Interviewer: The target is small ribosomal subunit protein bS6 from Candidatus Schekmanbacteria.

Target sequence: MKPYEILYIVRPDIDENTIEEKILTKVNQVVEKHNGEILKTEKWGLRKLAYNIKKHEDGYYILYQIKGNPALVTELERNFKINESILRFMTISLKEKDLKKNIAVVELPKEDEI

Starting minibinder sequence: MELKDILLKALDIESEEMGASDEKKEEVREKIMSGKTKLEEDEDWYTYYLRTDDYYVTIGIPKSDKDLEDEILEFLLFYIRYPLSDN

Predicted structure:
Amino acid sequence: MKPYEILYIVRPDIDENTIEEKILTKVNQVVEKHNGEILKTEKWGLRKLAYNIKKHEDGYYILYQIKGNPALVTELERNFKINESILRFMTISLKEKDLKKNIAVVELPKEDEI
Amino acid sequence: MELKDILLKALDIESEEMGASDEKKEEVREKIMSGKTKLEEDEDWYTYYLRTDDYYVTIGIPKSDKDLEDEILEFLLFYIRYPLSDN
């Protein structure tokens, strides 16, 4: 079992009840299927995207930290790709020491700041 | 701009934000330069893979986006935080 962090962005027109019932529940089911563990769930909420994604200027950011095997992560990524509500995702493998850190959301630099 | 250049840009941005030491910044730079990248493509998505000795990163970006460099940079900033914050 290895720790992972998963950041994904949901369409801004999806209400929170739908996020809970369909998106978070599906993620939880995949984690359980692979005997994984959810360590942290953070809903960062609506944030302005640096660039439009699928004609959206905003996105609903969700952070998961989990323990699992690579097959778990591969299945999650596949489920994100087939879900039209998912605008973008990132998965990173962590070290155990990284789980103690509270890494806050950082807005991307504006174009004029690069 | 190549993926490696985007990674190095993300490193510069995040090392300044986090106040990383020159030694830590150089350590992470070496891992970026020696890391392996791969781009996979399916019907609707580009999927970027980044593998170093310490970390493995997957980034999924829909093909409908037109400015892939900035999309990749957005998520690479999260990736760089973990190597930089090692203590």

Designer: All structures and outcomes here are computed rather than measured, with each effect drawn from a comparison of predicted interfaces.

Interviewer: The starting design is our template. What does L77T, in the binder's third helix, do to it?

Designer: Predicted affinity decreases sharply. Binder Leu77 rests against target Leu108, and with threonine the model finds no reliable placement for the binder. A shorter, more polar side chain probably gives up that hydrophobic contact, and its beta branch also suits a helix poorly. We keep leucine.

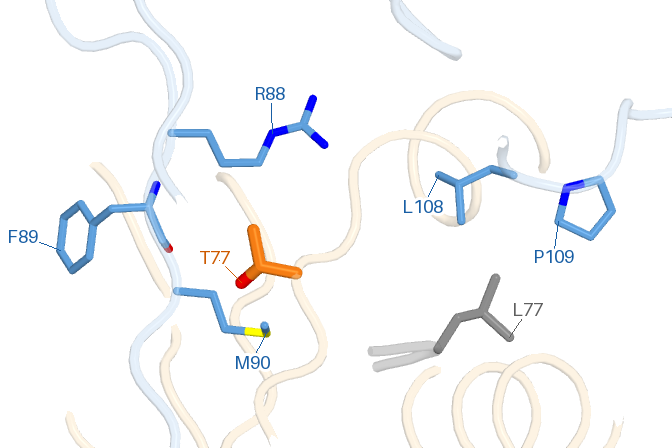
L77T overlaid on the template's pose near target Leu108 and Pro109, with the old side chain gray, the new one orange and target residues blue. Each close-up shows one of several predicted models, with close polar atoms joined by dashes; a bond that most other predictions lack is treated as absent in the text.

Interviewer: What about Y56F/D65N, in the binder's third strand and a loop?

Designer: That pair is predicted to be harmful, so the template stands. Binder Phe56 keeps tyrosine's backbone hydrogen bonds to target Ser93, while Asn65 loses aspartate's marginal contact with target Arg88. The binder shifts, picking up contacts with target Tyr51 and Leu49. These changes don't clearly explain the loss, and neither swap can be singled out.

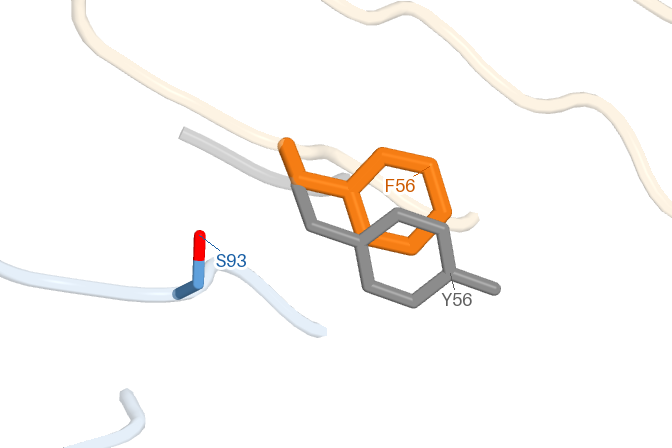
Y56F beside target Ser93.

Interviewer: How does E74M fare in the third helix?

Designer: It is expected to enhance affinity greatly, and this candidate becomes the template. Binder Glu74 hydrogen-bonds to target Tyr61, whereas methionine lies against target Leu49, and binder Leu73 now meets target Tyr51. I infer that this patch prefers a flexible hydrophobic side chain to a charged one, which is costly to pull out of water.

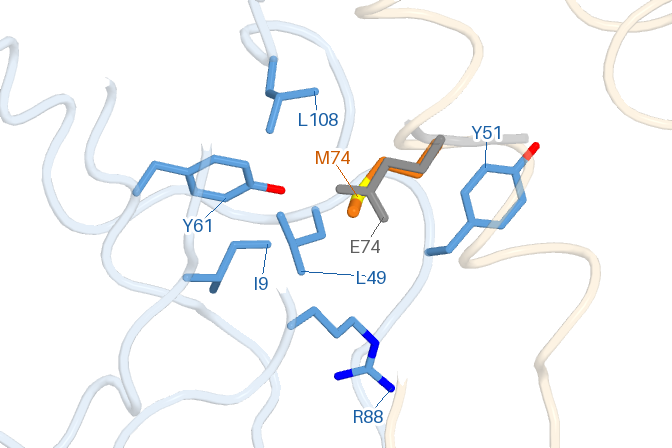
E74M among target Leu49, Tyr51 and Tyr61.

Interviewer: And L73V, one residue earlier in that helix?

Designer: It brings a large predicted loss and is dropped. Binder Leu73 leans on the ring of target Tyr51, while the valine candidate has no dependable bound arrangement. Valine is also hydrophobic, but it may be too short to reach the ring, and it is less comfortable in a helix.

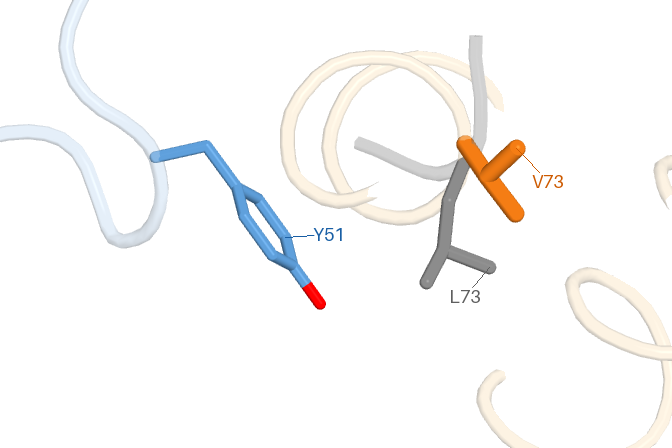
L73V superimposed on the template's pose beside target Tyr51.

Interviewer: What happens with Y55W, in the loop before the third strand?

Designer: The candidate is much less likely to bind, by the model. Binder Tyr55 sits against target Lys95 and Asp98 and hydrogen-bonds to the aspartate. Tryptophan only grazes target Ser93 and Asp98, and binder Leu73 loses target Tyr51. The larger ring apparently cannot reproduce the fit of tyrosine and its hydroxyl, so tyrosine stays.

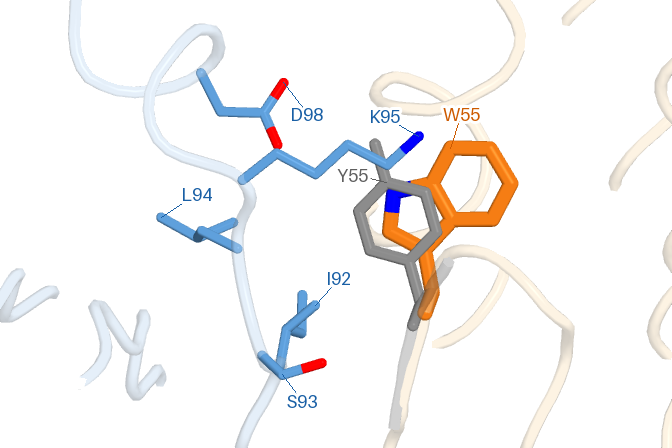
Y55W near target Ser93, Lys95 and Asp98.

Interviewer: Take Y82R, toward the end of the third helix.

Designer: That is expected to reduce affinity severely, and we leave it out. Binder Tyr82 hydrogen-bonds to target Glu5 and nestles among target Ile92, Leu94, Asp98 and Ile103. With arginine, the model cannot place the binder with confidence. Despite the nearby acids, this site seems to need a ring for its hydrophobic walls as well as a polar tip.

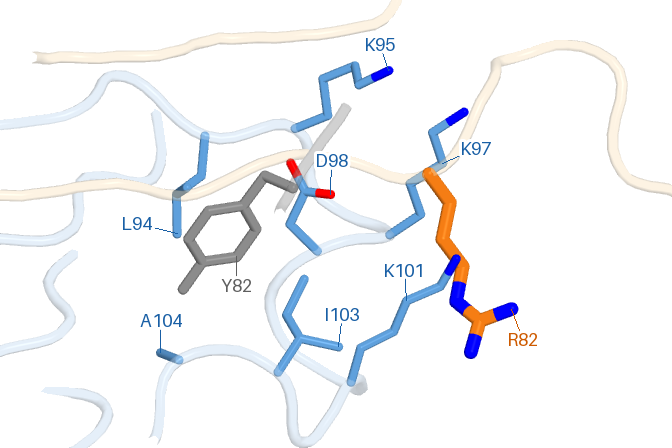
Y82R laid onto the template's pose near target Leu94, Asp98 and Ile103.

Interviewer: What comes of T47D/D86L, in the second strand and the C-terminal tail?

Designer: Together they are predicted to be very harmful, and neither is kept. In the template, binder Thr47 hydrogen-bonds to target Lys81, and binder Asp86 forms salt bridges with target Lys97 and Lys101, though it lies near target Asp98. The candidate's placement is uncertain. Leucine cannot make those bridges, and aspartate is a poor strand former, so either swap could be responsible.

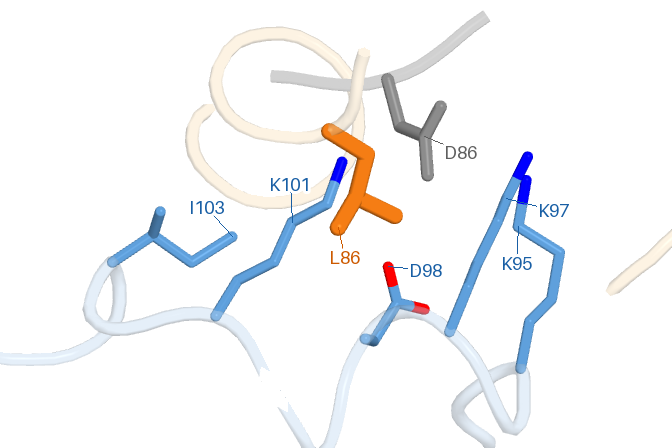
D86L overlaid on the template's pose near target Lys97, Asp98 and Lys101.

Interviewer: And T58W/Y79R, in the third strand and third helix?

Designer: Predicted affinity decreases steeply, leaving the template as it is. Binder Thr58 touches target Glu77 and pairs its backbone with target Thr91, while binder Tyr79 covers target Ile92. No trustworthy complex emerges for the candidate. Tryptophan might crowd the paired strands, or arginine might put charge on a hydrophobic surface, but their effects can't be separated.

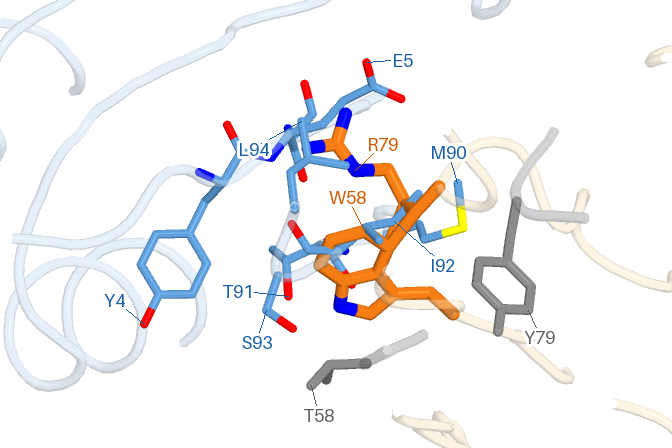
T58W/Y79R superimposed on the template's pose near target Met90, Thr91 and Ile92.

Interviewer: How about Y56H/Y82T, in the same strand and helix?

Designer: The predicted loss is large, so both are set aside. Binder His56 preserves the backbone bonds to target Ser93. Binder Thr82, however, touches only target Asp98, giving up tyrosine's bond to target Glu5 and its hydrophobic neighbors. Binder Tyr55 and Leu73 also lose contacts. That points toward position 82, although this pair doesn't isolate it.

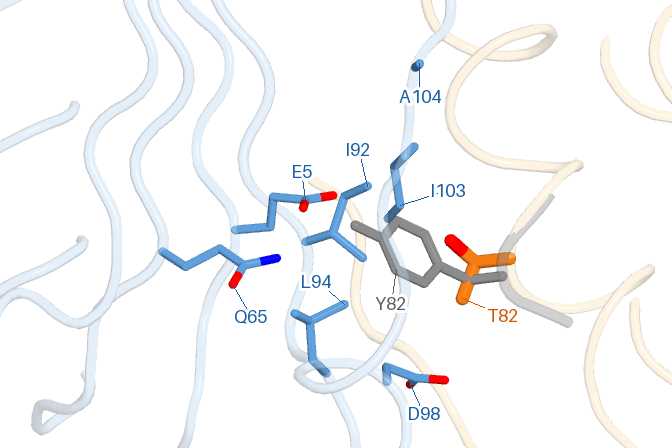
Y82T among target Glu5, Ile92, Leu94, Asp98 and Ile103.

Interviewer: What does F78R do in the third helix?

Designer: Predicted affinity increases, and the swap joins E74M in the template. Binder Phe78 contacts target Leu7, Trp44 and Val106. Arginine stretches along target Trp44, Met90 and Ile103, forms a salt bridge with Glu5 and hydrogen-bonds to the Ile103 backbone. Nearby, binder Arg81 gains a bond to target Ala104, and a backbone bond to target Lys101 passes from binder Ser85 to Tyr82. Arginine's long stem plausibly maintains packing while its tip finds polar partners.

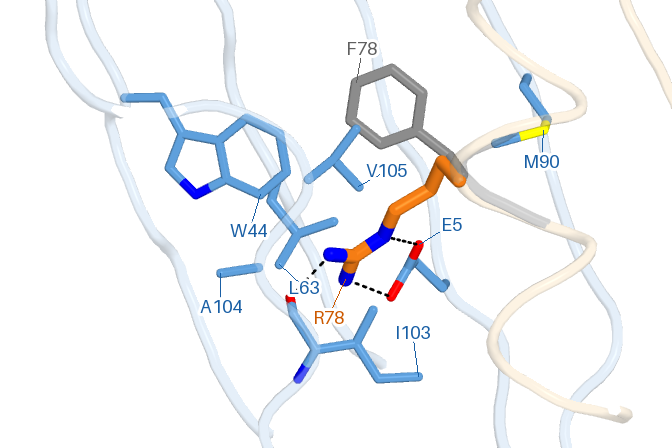
F78R with target Glu5, Trp44, Met90 and Ile103.

Interviewer: And D70M, early in that helix?

Designer: It is predicted to be harmless but no real help, so the template keeps aspartate. Binder Asp70 only brushes target Tyr51 and Ile53, whereas methionine settles against target Tyr51 and Ile114. Binder Met74 gains target Leu108, but binder Arg81 loses its bond to target Ala104. Added contacts need not add up to a predicted gain.

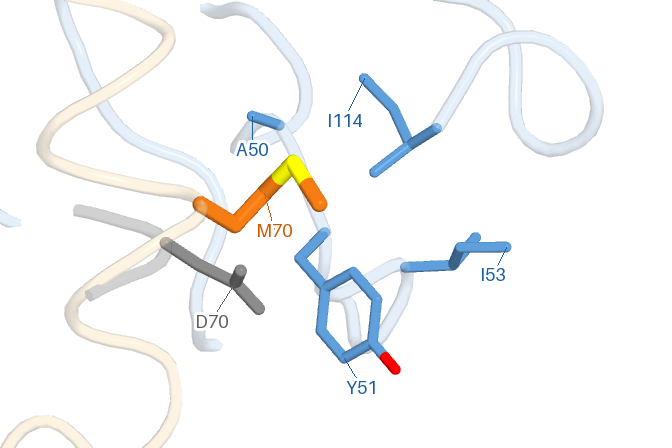
D70M near target Tyr51, Ile53 and Ile114.

Interviewer: What about Y56H/R78L, pairing a strand swap with a helix swap?

Designer: Predicted affinity is essentially unchanged, and so is the template. Binder His56 again holds the backbone bonds to target Ser93. Binder Leu78 merely skims target Leu7 and Met90, without arginine's salt bridge, and hydrogen bonds to target Lys101 disappear. The contacts don't explain why this costs so little, but the bridge appears dispensable, at least in this pair.

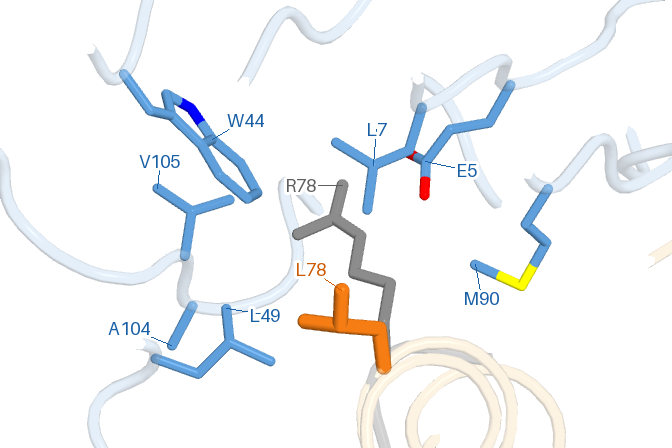
R78L near target Glu5, Leu7, Trp44 and Met90.

Interviewer: And D54E/R78V, combining that helix position with the loop before the third strand?

Designer: By the model, this candidate is far less likely to bind, and it is dropped. Binder Asp54 has a salt bridge to target Lys95, as binder Arg78 does to target Glu5, but after the swaps no convincing pose remains. Since leucine is tolerated at 78, losing arginine alone seems an insufficient reason. Valine's branching or glutamate's extra length may matter.

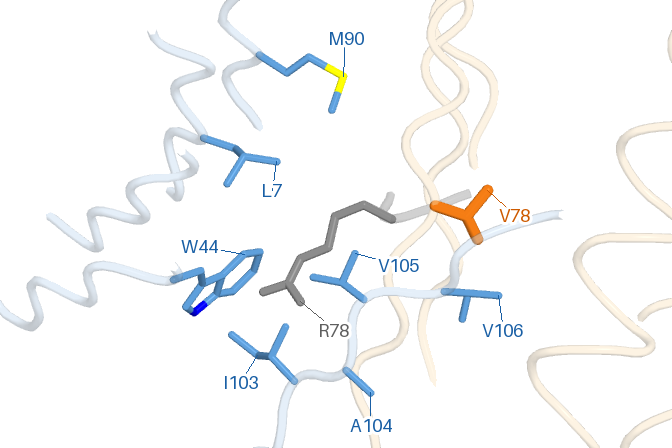
R78V near target Leu7, Trp44, Met90 and Ile103.

Interviewer: How does R81P, in the third helix, come out?

Designer: It is expected to reduce affinity drastically, so arginine stays. Binder Arg81 lies along target Ile103 and hydrogen-bonds to the backbone of target Ala104. With proline, the binding mode is unresolved. Proline lacks both that reach and the backbone hydrogen a helix needs, so it may distort this whole stretch.

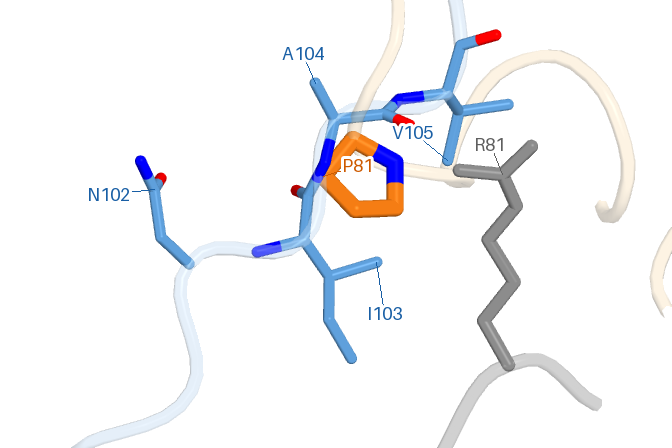
R81P laid onto the template's pose beside target Ile103 and Ala104.

Interviewer: What of F75L, in the middle of that helix?

Designer: The swap is predicted to be neutral and isn't carried forward. Binder Phe75 fits among target Leu7, Ile9, Arg88, Phe89 and Met90. Leucine retains only Met90, which binder Tyr79 now also touches, and binder Asp86 loses its bridge to target Lys101. A smaller hydrophobic residue seems adequate here.

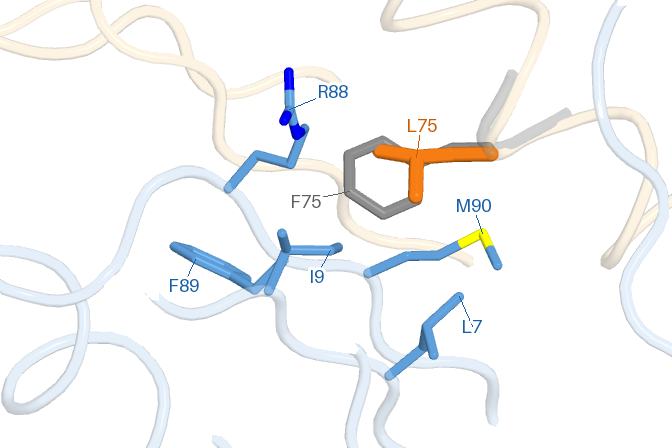
F75L among target Leu7, Ile9, Arg88, Phe89 and Met90.

Interviewer: Back in the loop, what does Y55E do?

Designer: It gives a predicted loss, so we keep tyrosine. Binder Glu55 makes only glancing contact with target Ser93, abandoning tyrosine's hold on target Lys95 and Asp98. Elsewhere, some hydrogen bonds rearrange, binder Val57 loses target Met90, and binder Lys31 approaches the like-charged target Lys95. As with tryptophan, losing tyrosine's particular fit is a likely cause.

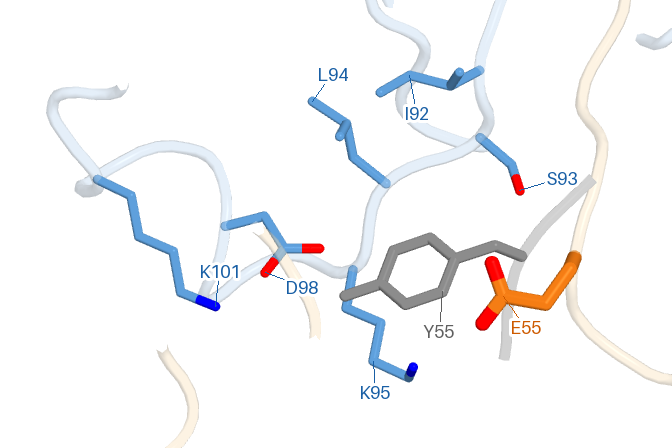
Y55E beside target Ser93, Lys95 and Asp98.

Interviewer: And F75Y, in the third helix?

Designer: That is predicted to be very harmful, and phenylalanine stays. Binder Tyr75 keeps the contacts with target Leu7, Ile9, Arg88 and Met90, losing Phe89, and binder Met74 and Arg78 even gain contacts. Those changes hardly account for the outcome. Since leucine is tolerated, I suspect the cost lies in burying a hydroxyl in a mostly hydrophobic pocket.

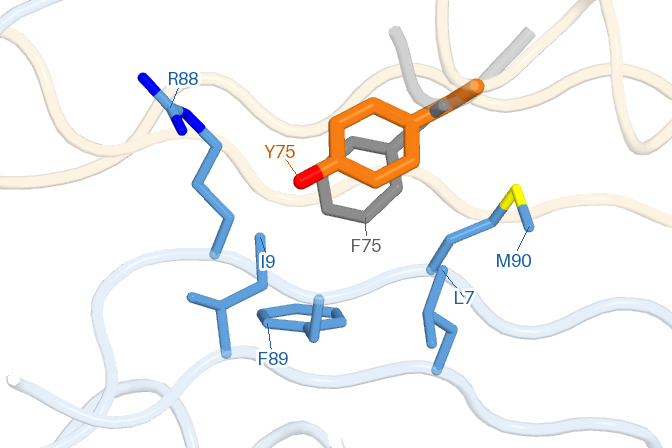
F75Y surrounded by target Leu7, Ile9, Arg88, Phe89 and Met90.

Interviewer: What happens with R81F, further along the helix?

Designer: Predicted affinity decreases greatly, and the template holds. Binder Phe81 finds no lasting partner where arginine engages target Ile103 and Ala104. The binder moves, bringing its Ile72 against target Arg88 and Met90 while its Phe75 loses target Ile9. Taken with the proline result, this suggests that position 81 benefits from a long side chain that can donate hydrogen bonds.

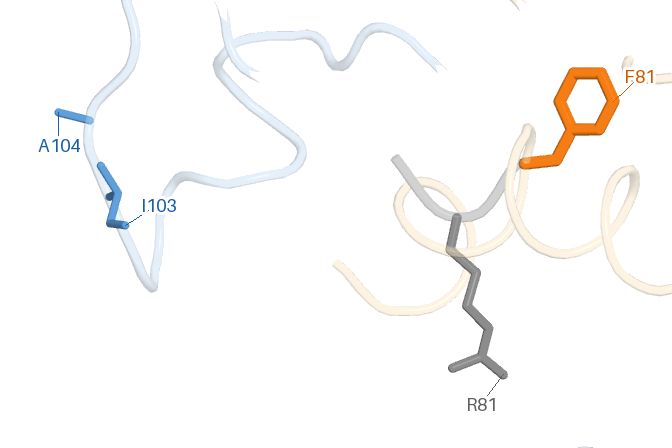
R81F near target Ile103 and Ala104.

Interviewer: How about E17R/P62R, in the first helix and third strand?

Designer: The pair is expected to enhance affinity, and both swaps enter the template. Binder residue 17 has no consistent target contact before or after. Binder Pro62 simply rests on target Leu87. Arginine keeps that contact, pairs its backbone with Leu87, and hydrogen-bonds to the backbones of target Lys81, Asn83 and Ile86. Binder Trp45 gains target Ile86 and Leu87, though binder Glu71 loses its packing against target Arg88. Replacing proline frees a backbone NH, which plausibly extends the strand pairing, but a contribution from E17R can't be excluded.

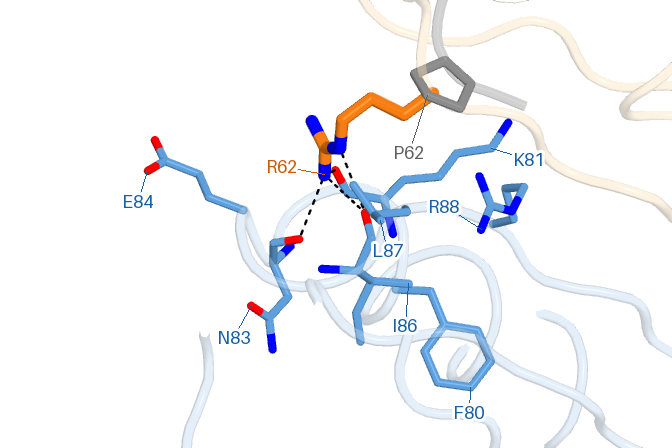
P62R with target Lys81, Asn83, Ile86 and Leu87.

Interviewer: Which design comes out best overall?

Designer: The one carrying E17R/P62R/E74M/F78R. Its interface is confidently modelled, and it shows a large predicted gain over the start.

Its sequence: MELKDILLKALDIESERMGASDEKKEEVREKIMSGKTKLEEDEDWYTYYLRTDDYYVTIGIRKSDKDLEDEILMFLLRYIRYPLSDN

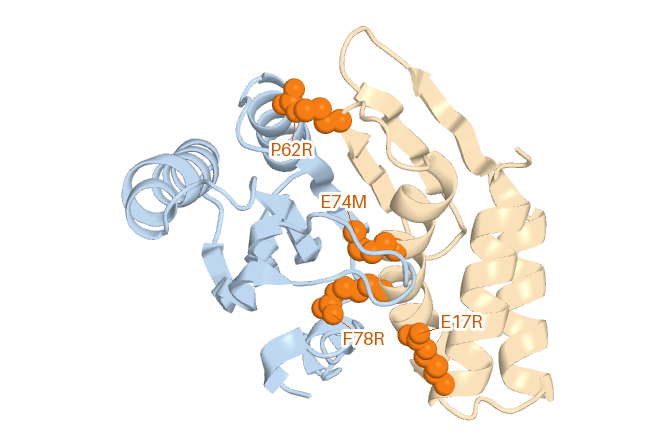
The whole final complex, with the target pale blue, the binder pale orange and the E17R/P62R/E74M/F78R side chains as orange spheres.

Interviewer: So what does this target want from a binder?

Designer: The predictions favor a paired strand with a helix packed alongside. Binder positions 56, 58, 60 and 62 make backbone bonds to target Ser93, Thr91, Phe89 and Leu87. Arginine at 62, seen only together with E17R, also reaches nearby target backbone, while binder Trp45 and Thr47 hold target Lys81.

On the binder's helix, they favor methionine at 74 against target Leu49, leucines at 73 and 77, and phenylalanine or leucine at 75 against target Met90. Where the surface mixes hydrophobic and polar groups, they favor side chains that both pack and hydrogen-bond: binder Tyr55 at target Asp98, binder Tyr82 at target Glu5, and binder Arg81 along target Ile103. At binder position 78, arginine is preferred to phenylalanine, though leucine alongside Y56H does about as well.

They disfavor proline or short beta-branched residues on the helix's binding face, a hydroxyl on the ring at 75, and the replacements tried for binder Tyr55, Arg81 and Tyr82.